# Editing a minibinder against a bacterial DUF433 domain-containing protein

The target was a bacterial DUF433 domain-containing protein.

Target sequence: MNKTMNDFIVSTPKILGGRPRINNTRVSVCSIAGWYRQGYSPEEISEQYEHLTLAQIYSALAYYHANKLEIERDIHREESEYERLLNEHHTLSKCA

Starting design, an 85-residue minibinder: PSEEEEKRIREEEMRKLALAYQRKYVRKFDALIANSDISDEERERKKRELISRIFELVDKVENGEMSIAEAEKEIDKVLKEVISQ

Structure prediction before any mutation:
């Protein structure tokens, strides 16, 4: 069976807010790219996801590199949210 | 270096650690729960619980109550607990 890159990566409104994801999963390209940016190889990433094939992981990384600005904005948005949550934690814990 | 500067350096180190743990373990959580048939609302609730527990453990590391190695083992335990609830 022949597969194309479009068979692996999809965007669906109301699933993960329409963010690109591996087809038939709730695993976003952003999540795979996040592992990759931390220095994990595709093989190491596959060890985190017992249900994903290397074809799916490489497809997500290919999408990431082809759409780098979009995916890095998503990563940055996530990191900004984590920073905000940490600030709230410290404000509530240390301002009392 | 002054005591104030040493305090700022350590606080920045702990902040970086908390963000690194949040990043790493939220990704592990997402990977482990990817096939679960739970609602998006329940997934977000579990994720927030994990994040809150991580921040508390990093506070303990900062206060000298726990080593980094102990915190990482405890985060793995919390991850399992949160997923299994």
């Amino acid at each position: 069976m022949n597969k194309t890159m479009n068979d692996f990566i999809v965007s669906t409104p109301k699933i993960l807010g329409g963010r690109p994801r591996i087809n038939n999963t709730r695993v976003s390209v952003c999540s795979i790219a996040g592992w990759y940016r931390q220095g994990y190889s595709p093989e190491e990433i596959s060890e985190q996801y017992e249900h994903l094939t290397l074809a799916q992981i490489y497809s997500a990384l290919a999408y990431y590199h082809a759409n780098k600005l979009e995916i890095e904005r998503d990563i940055h948005r996530e990191e900004s949210e984590y920073e905000r949550l940490l600030n709230e934690h410290h404000t509530l814990s240390k301002c009392a | 270096p002054s005591e104030e500067e040493e305090k700022r350096i350590r606080e920045e180190e702990m902040r970086k650690l908390a963000l690194a743990y949040q990043r790493k373990y939220v990704r592990k959580f997402d990977a482990l729960i990817a096939n679960s048939d739970i609602s998006d609302e329940e997934r977000e609730r579990k994720k927030r619980e994990l994040i809150s527990r991580i921040f508390e453990l990093v506070d303990k590391v900062e206060n000298g109550e726990m080593s980094i190695a102990e915190a990482e083992k405890e985060i793995d335990k919390v991850l399992k607990e949160v997923i299994s609830q």

All structures and binding effects described here were computed, and none was measured.

## Trial 1: K28A and F55R

K28A in helix 1 and F55R in helix 2 together had a negative predicted effect. Alanine only grazed target W35, where lysine had rested. Arginine reached target H90 but gave up L85, part of the nonpolar patch that phenylalanine had covered. Lost hydrophobic packing at either position may explain the result, and the starting design remained the incumbent.

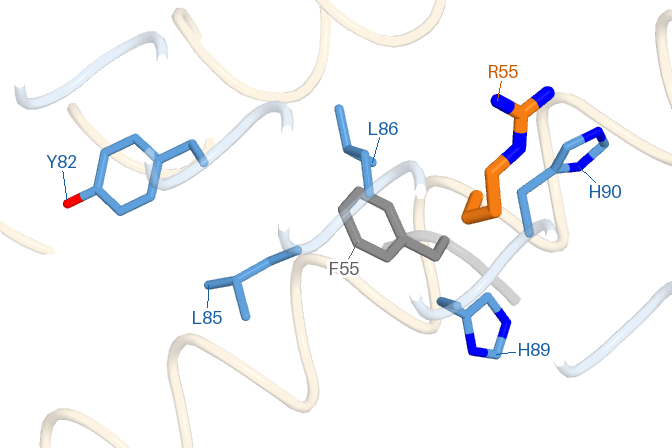
F55R near target L85, L86, H89 and H90, with the old side chain gray, the new one orange and target residues blue. In every panel, a dashed line is a polar contact in that particular model; the text counts only contacts that most of the models share.

## Trial 2: N35H

The predicted effect of N35H, in the loop after helix 1, was neutral. Histidine lay against target H51 as asparagine had, so one polar side chain apparently served as well as the other. The edit was not kept.

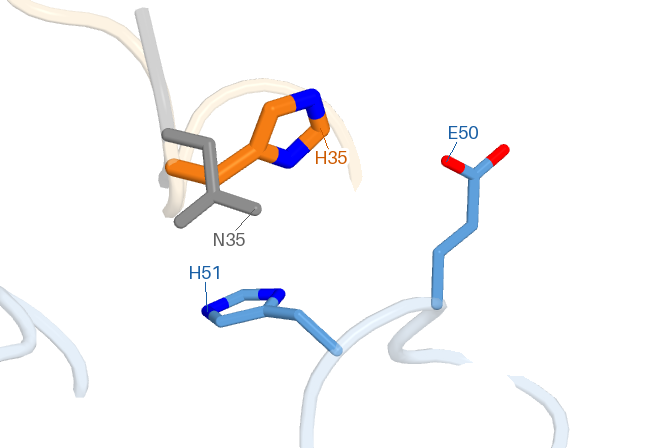
N35H beside target E50 and H51.

## Trial 3: A31V

A31V, late in helix 1, made no appreciable difference to the prediction. Alanine had touched target Y49, and the larger valine also reached W35 and Q48. Binder K28 lost its contact with target W35, however, which may have offset the gain. The incumbent stood.

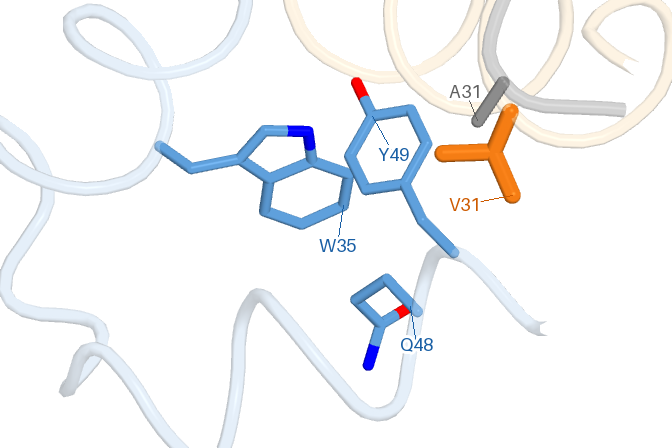
A31V among target W35, Q48 and Y49.

## Trial 4: R15D and D30R

For R15D and D30R, both in helix 1, the predicted effect was positive. Binder position 15 stayed against target L86 while its hydrogen bond moved from N87 to H90. Binder D30 had only brushed target S31, whereas the longer, positively charged arginine formed a salt bridge with target E78. Binder Q22 also gained a hydrogen bond to the backbone of target Y82.

The salt bridge was a plausible source of the gain, though neither edit was tested alone. Both entered the incumbent.

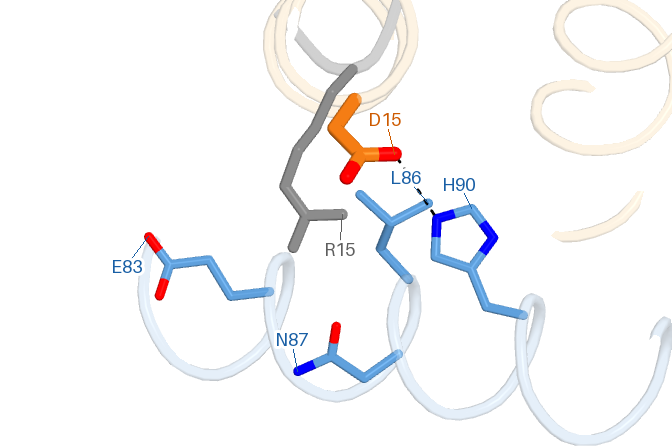
R15D near target L86, N87 and H90.

## Trial 5: D59H

On its own, D59H in helix 2 had a strongly negative predicted effect. Aspartate had lain against target H89 and hydrogen-bonded to it. With histidine the binder could not be placed reliably, so there were no new contacts to interpret. The carboxylate was probably an important partner for that imidazole, and it was retained.

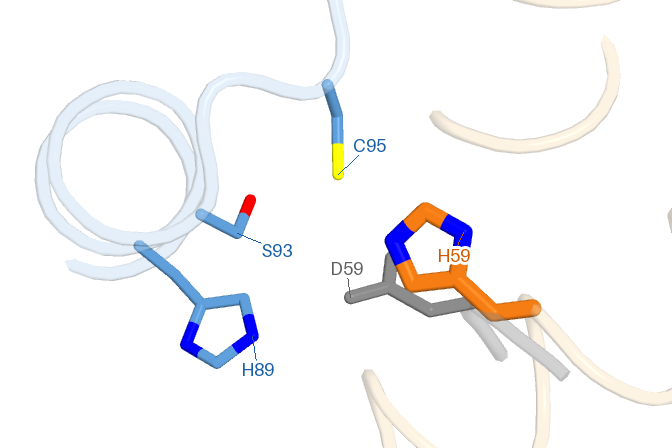
D59H near target H89, S93 and C95.

## Trial 6: L19M and F55I

Combining L19M in helix 1 with F55I in helix 2 was strongly negative in the prediction. Leucine had sat against target Y82, E83 and L86, and phenylalanine against L85, L86 and H89. No trustworthy binding mode emerged, and the pair was discarded. Both replacements were hydrophobic, which suggested that shape also mattered for at least one position.

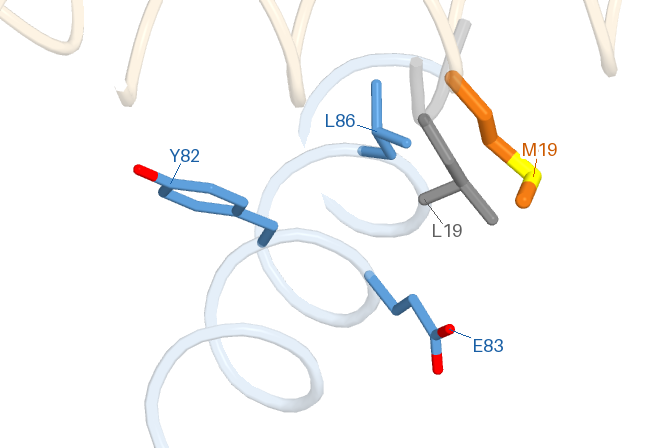
L19M by target Y82, E83 and L86.

## Trial 7: R43D and F55I

R43D and F55I, both in helix 2, gave a negative predicted effect. The binder settled in a different orientation. Aspartate removed the like-charge pairing of binder R43 with target R26 but found no lasting partner, while isoleucine only skimmed target H89. Losing the aromatic ring's broad contact may have loosened the original arrangement. Neither edit was kept.

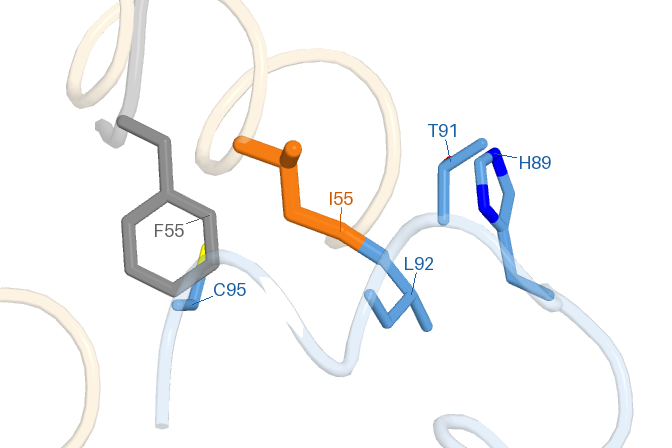
F55I near target H89, T91, L92 and C95, with the old binder laid onto the new pose.

## Trial 8: E11R and R27Q

A positive predicted effect followed from E11R and R27Q in helix 1. Binder E11 had made no persistent contact, but arginine reached target H90. At binder position 27, arginine had rested on target G34 and W35; glutamine kept W35 and hydrogen-bonded to Q38, a natural match between amides. Either edit could have supplied the benefit, and both were carried forward.

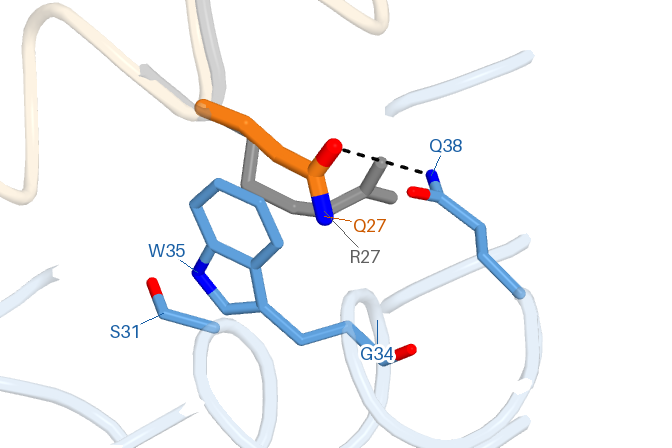
R27Q among target G34, W35 and Q38.

## Trial 9: A34V and R48Y

With A34V in the loop and R48Y in helix 2, the predicted effect was strongly negative. Valine lost alanine's contact with target Y49 and only brushed V27 and H51. Tyrosine still touched target L85, but replaced arginine's salt bridge to E81 with a hydrogen bond. Relieving the nearby like charge of target R84 apparently did not compensate, and the incumbent stayed.

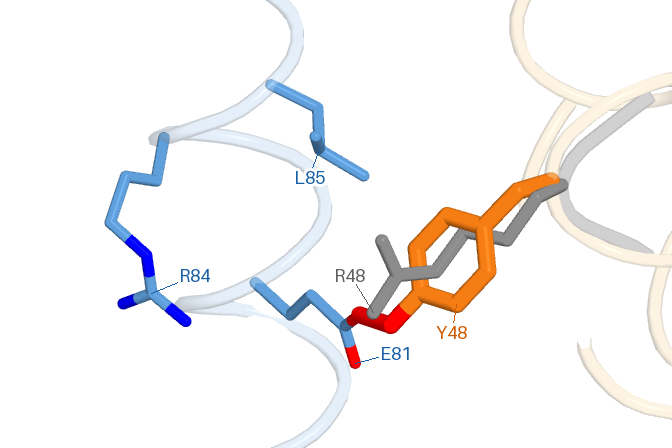
R48Y beside target E81, R84 and L85.

## Trial 10: R11M and R23H

The helix 1 pair R11M and R23H came out negative in predicted effect. Methionine did not maintain arginine's contact with target H90. Histidine touched target E79 and Y82 but, being shorter and mostly uncharged, lacked the salt bridge that binder R23 had made with E79. Either loss could have mattered, and both arginines stayed.

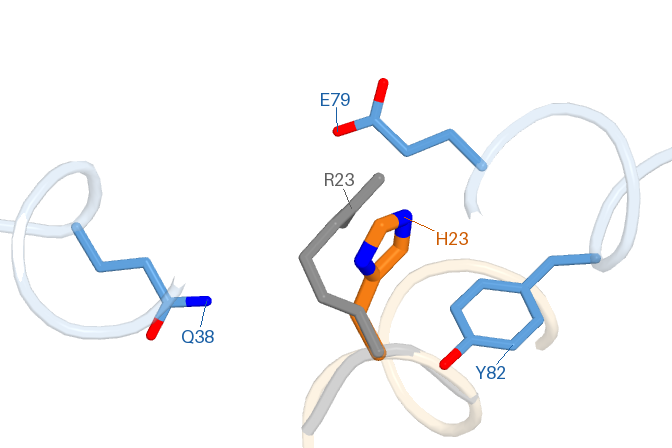
R23H near target Q38, E79 and Y82.

## Trial 11: A34I and R48E

A34I in the loop, paired with R48E in helix 2, had a large negative predicted effect. Isoleucine met target V27 in place of Y49. Glutamate lost arginine's contacts with target E81 and L85, as might be expected of an acid facing another acid. Binder Q27 also lost its hydrogen bond to target Q38, and binder N35 left target H51. The pair was dropped.

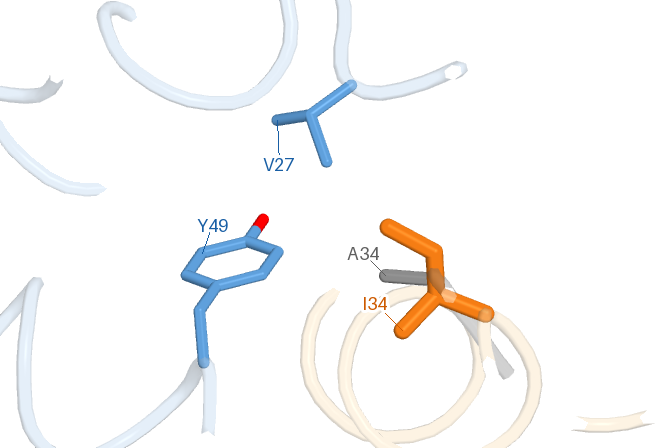
A34I with target V27 and Y49.

## Trial 12: D15E and L19E

The predicted effect was sharply negative for D15E and L19E in helix 1. No dependable complex was modelled, so only the old contacts offered clues. Lengthening binder D15 may have disturbed its hydrogen bond to target H90. L19E seemed the likelier problem, since it put a charge where leucine had met target Y82, L86 and the acidic E83. Neither edit was adopted.

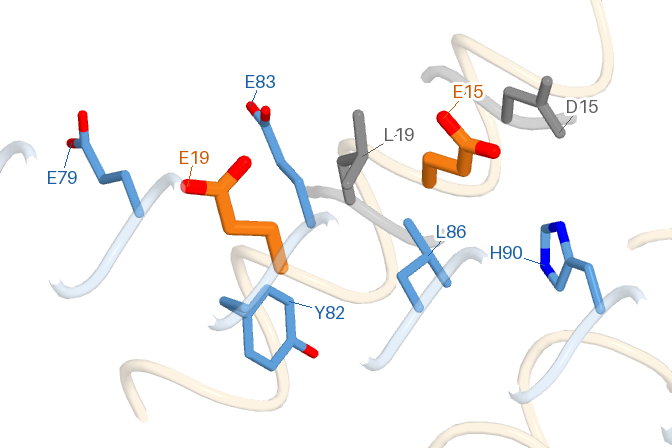
L19E and D15E near target Y82, E83, L86 and H90.

## Trial 13: A34D and D59A

Together, A34D in the loop and D59A in helix 2 were strongly negative in predicted effect. The binder's placement became uncertain. The first edit introduced a charge where alanine had touched target Y49, and the second removed the hydrogen bond to target H89. The latter echoed trial 5, although A34D may also have contributed. The incumbent was unchanged.

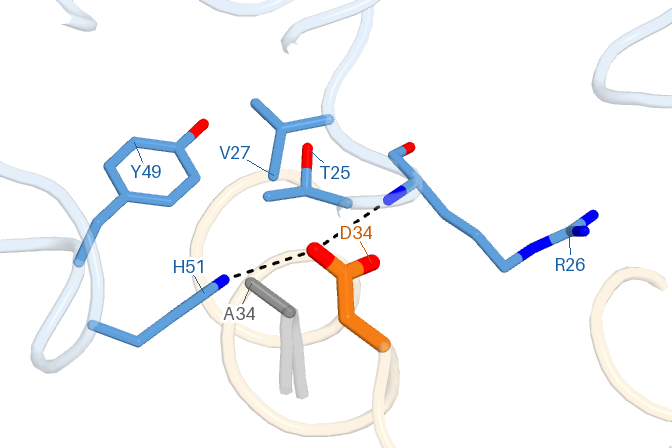
A34D near target R26, V27, Y49 and H51.

## Trial 14: V26W and N35Y

V26W in helix 1 and N35Y in the loop produced a strongly negative predicted effect. Valine had rested against target Y82, and asparagine had hydrogen-bonded to target H51. One or both of the large rings may have crowded the interface, but without a reliable modelled complex this remained conjecture. Both edits were set aside.

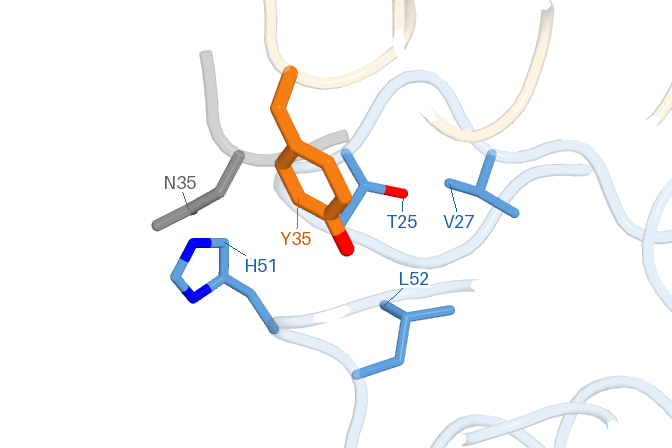
N35Y among target T25, V27, H51 and L52.

## Trial 15: R23E and E44R

For the charge reversals R23E in helix 1 and E44R in helix 2, the predicted effect was markedly negative. Binder E23 hydrogen-bonded to target Q38 and touched Y82, but the salt bridge to E79 became a like-charge encounter. Binder R44 removed a similar repulsion with target E81 without gaining a stable contact, and binder R48 slipped off target L85. As in trial 10, losing the E79 salt bridge was a likely cost. The incumbent held.

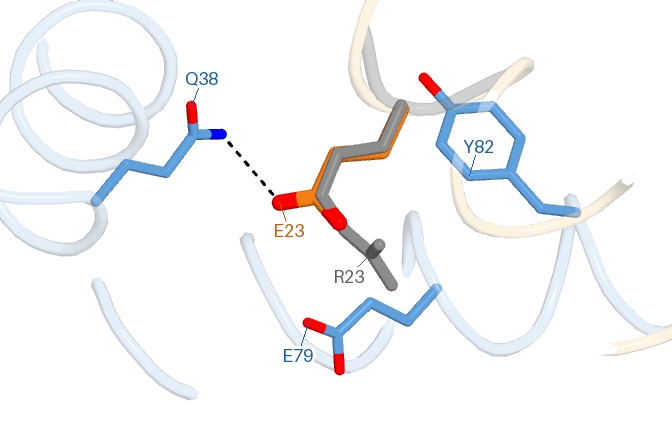
R23E near target Q38, E79 and Y82.

## Trial 16: R43E

R43E alone, in helix 2, had a positive predicted effect. Arginine had faced the like charge of target R26, and glutamate formed a salt bridge with it. The backbones of binder A34 and I38 gained hydrogen bonds to target R26, and binder D40 came against target I15. Binder A31 left target Q48, and binder D59 fitted less closely against target H89.

Turning repulsion into attraction probably drew the binder's loop onto the target. Aspartate had made no such bridge in trial 7, perhaps because it was shorter or because F55I accompanied it. R43E joined the incumbent.

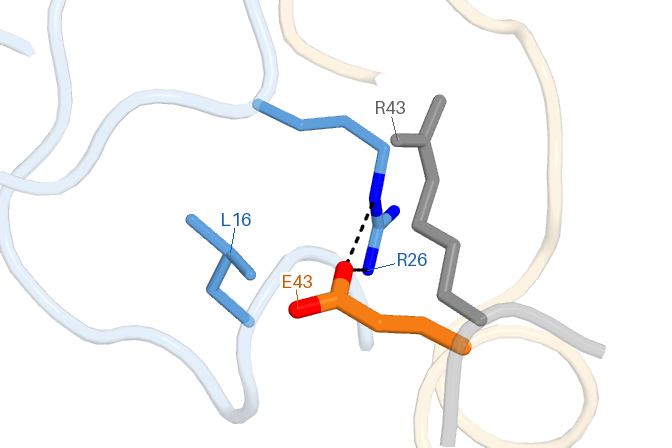
R43E beside target L16 and R26.

## Trial 17: N35H

Applied to the new incumbent, the loop edit N35H was again neutral in predicted effect. Histidine kept the contact with target H51 and added T25, while binder D59 settled back against target H89. These extra contacts brought no clear benefit, and asparagine stayed.

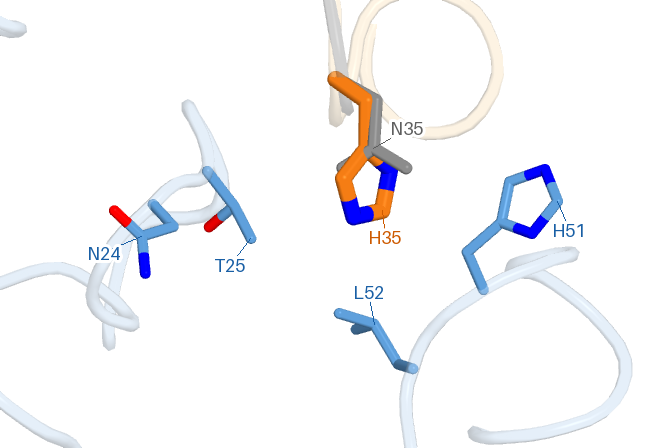
N35H among target N24, T25, H51 and L52.

## Trial 18: A31H and I51Y

A31H in helix 1 with I51Y in helix 2 had a strongly negative predicted effect. Histidine kept target Y49, reached E50 and hydrogen-bonded to the backbone of Q48. Tyrosine touched target Y82 and L85, as isoleucine had. Despite gains elsewhere, binder Q22 and Q27 lost their hydrogen bonds to target Y82 and Q38, and binder V26 left Y82. The added bulk may have displaced helix 1, and neither edit was kept.

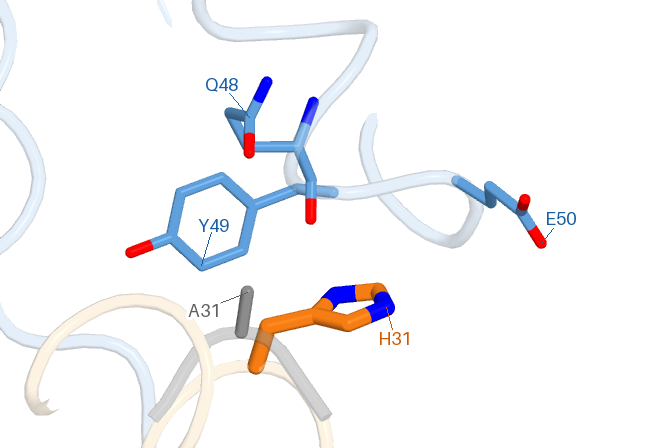
A31H by target Q48, Y49 and E50.

## The final design

The best design was the incumbent from trial 16, carrying E11R, R15D, R27Q, D30R and R43E. Relative to the start, the predicted effect was strongly positive, and the interface was modelled with confidence.

Final sequence: PSEEEEKRIRREEMDKLALAYQRKYVQKFRALIANSDISDEEEERKKRELISRIFELVDKVENGEMSIAEAEKEIDKVLKEVISQ

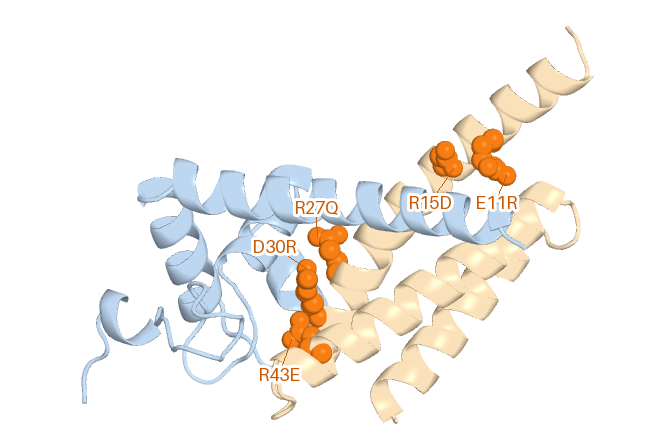
The whole final complex, with the target pale blue, the binder pale orange and side chains that differ from the start as orange spheres.

## What the target wanted from a binder

The predictions favored a closely fitted hydrophobic center over target Y82, L85 and L86, supplied by binder A18, L19, V26, I51 and F55. Every trial that replaced L19, V26, I51 or F55 fared worse, although each included a second edit.

Around that center, they favored complementary charges: binder R23, R30 and R48 opposite target E79, E78 and E81, and binder E43 opposite target R26, which binder D40 also engaged. Single edits gave the clearest evidence, supporting glutamate at binder position 43 and aspartate at 59, beside target H89. Binder R11 and D15 at target H90, and binder Q27 at target Q38, were supported only as members of pairs.

Small residues appeared to suit the region near target Y49. Binder position 31 tolerated valine, whereas every pair that enlarged A34 scored much worse; nearby, position 35 accepted asparagine or histidine. Overall, the predictions argued against charging or enlarging the hydrophobic center, giving up established salt bridges, and adding bulk merely to touch more of the target.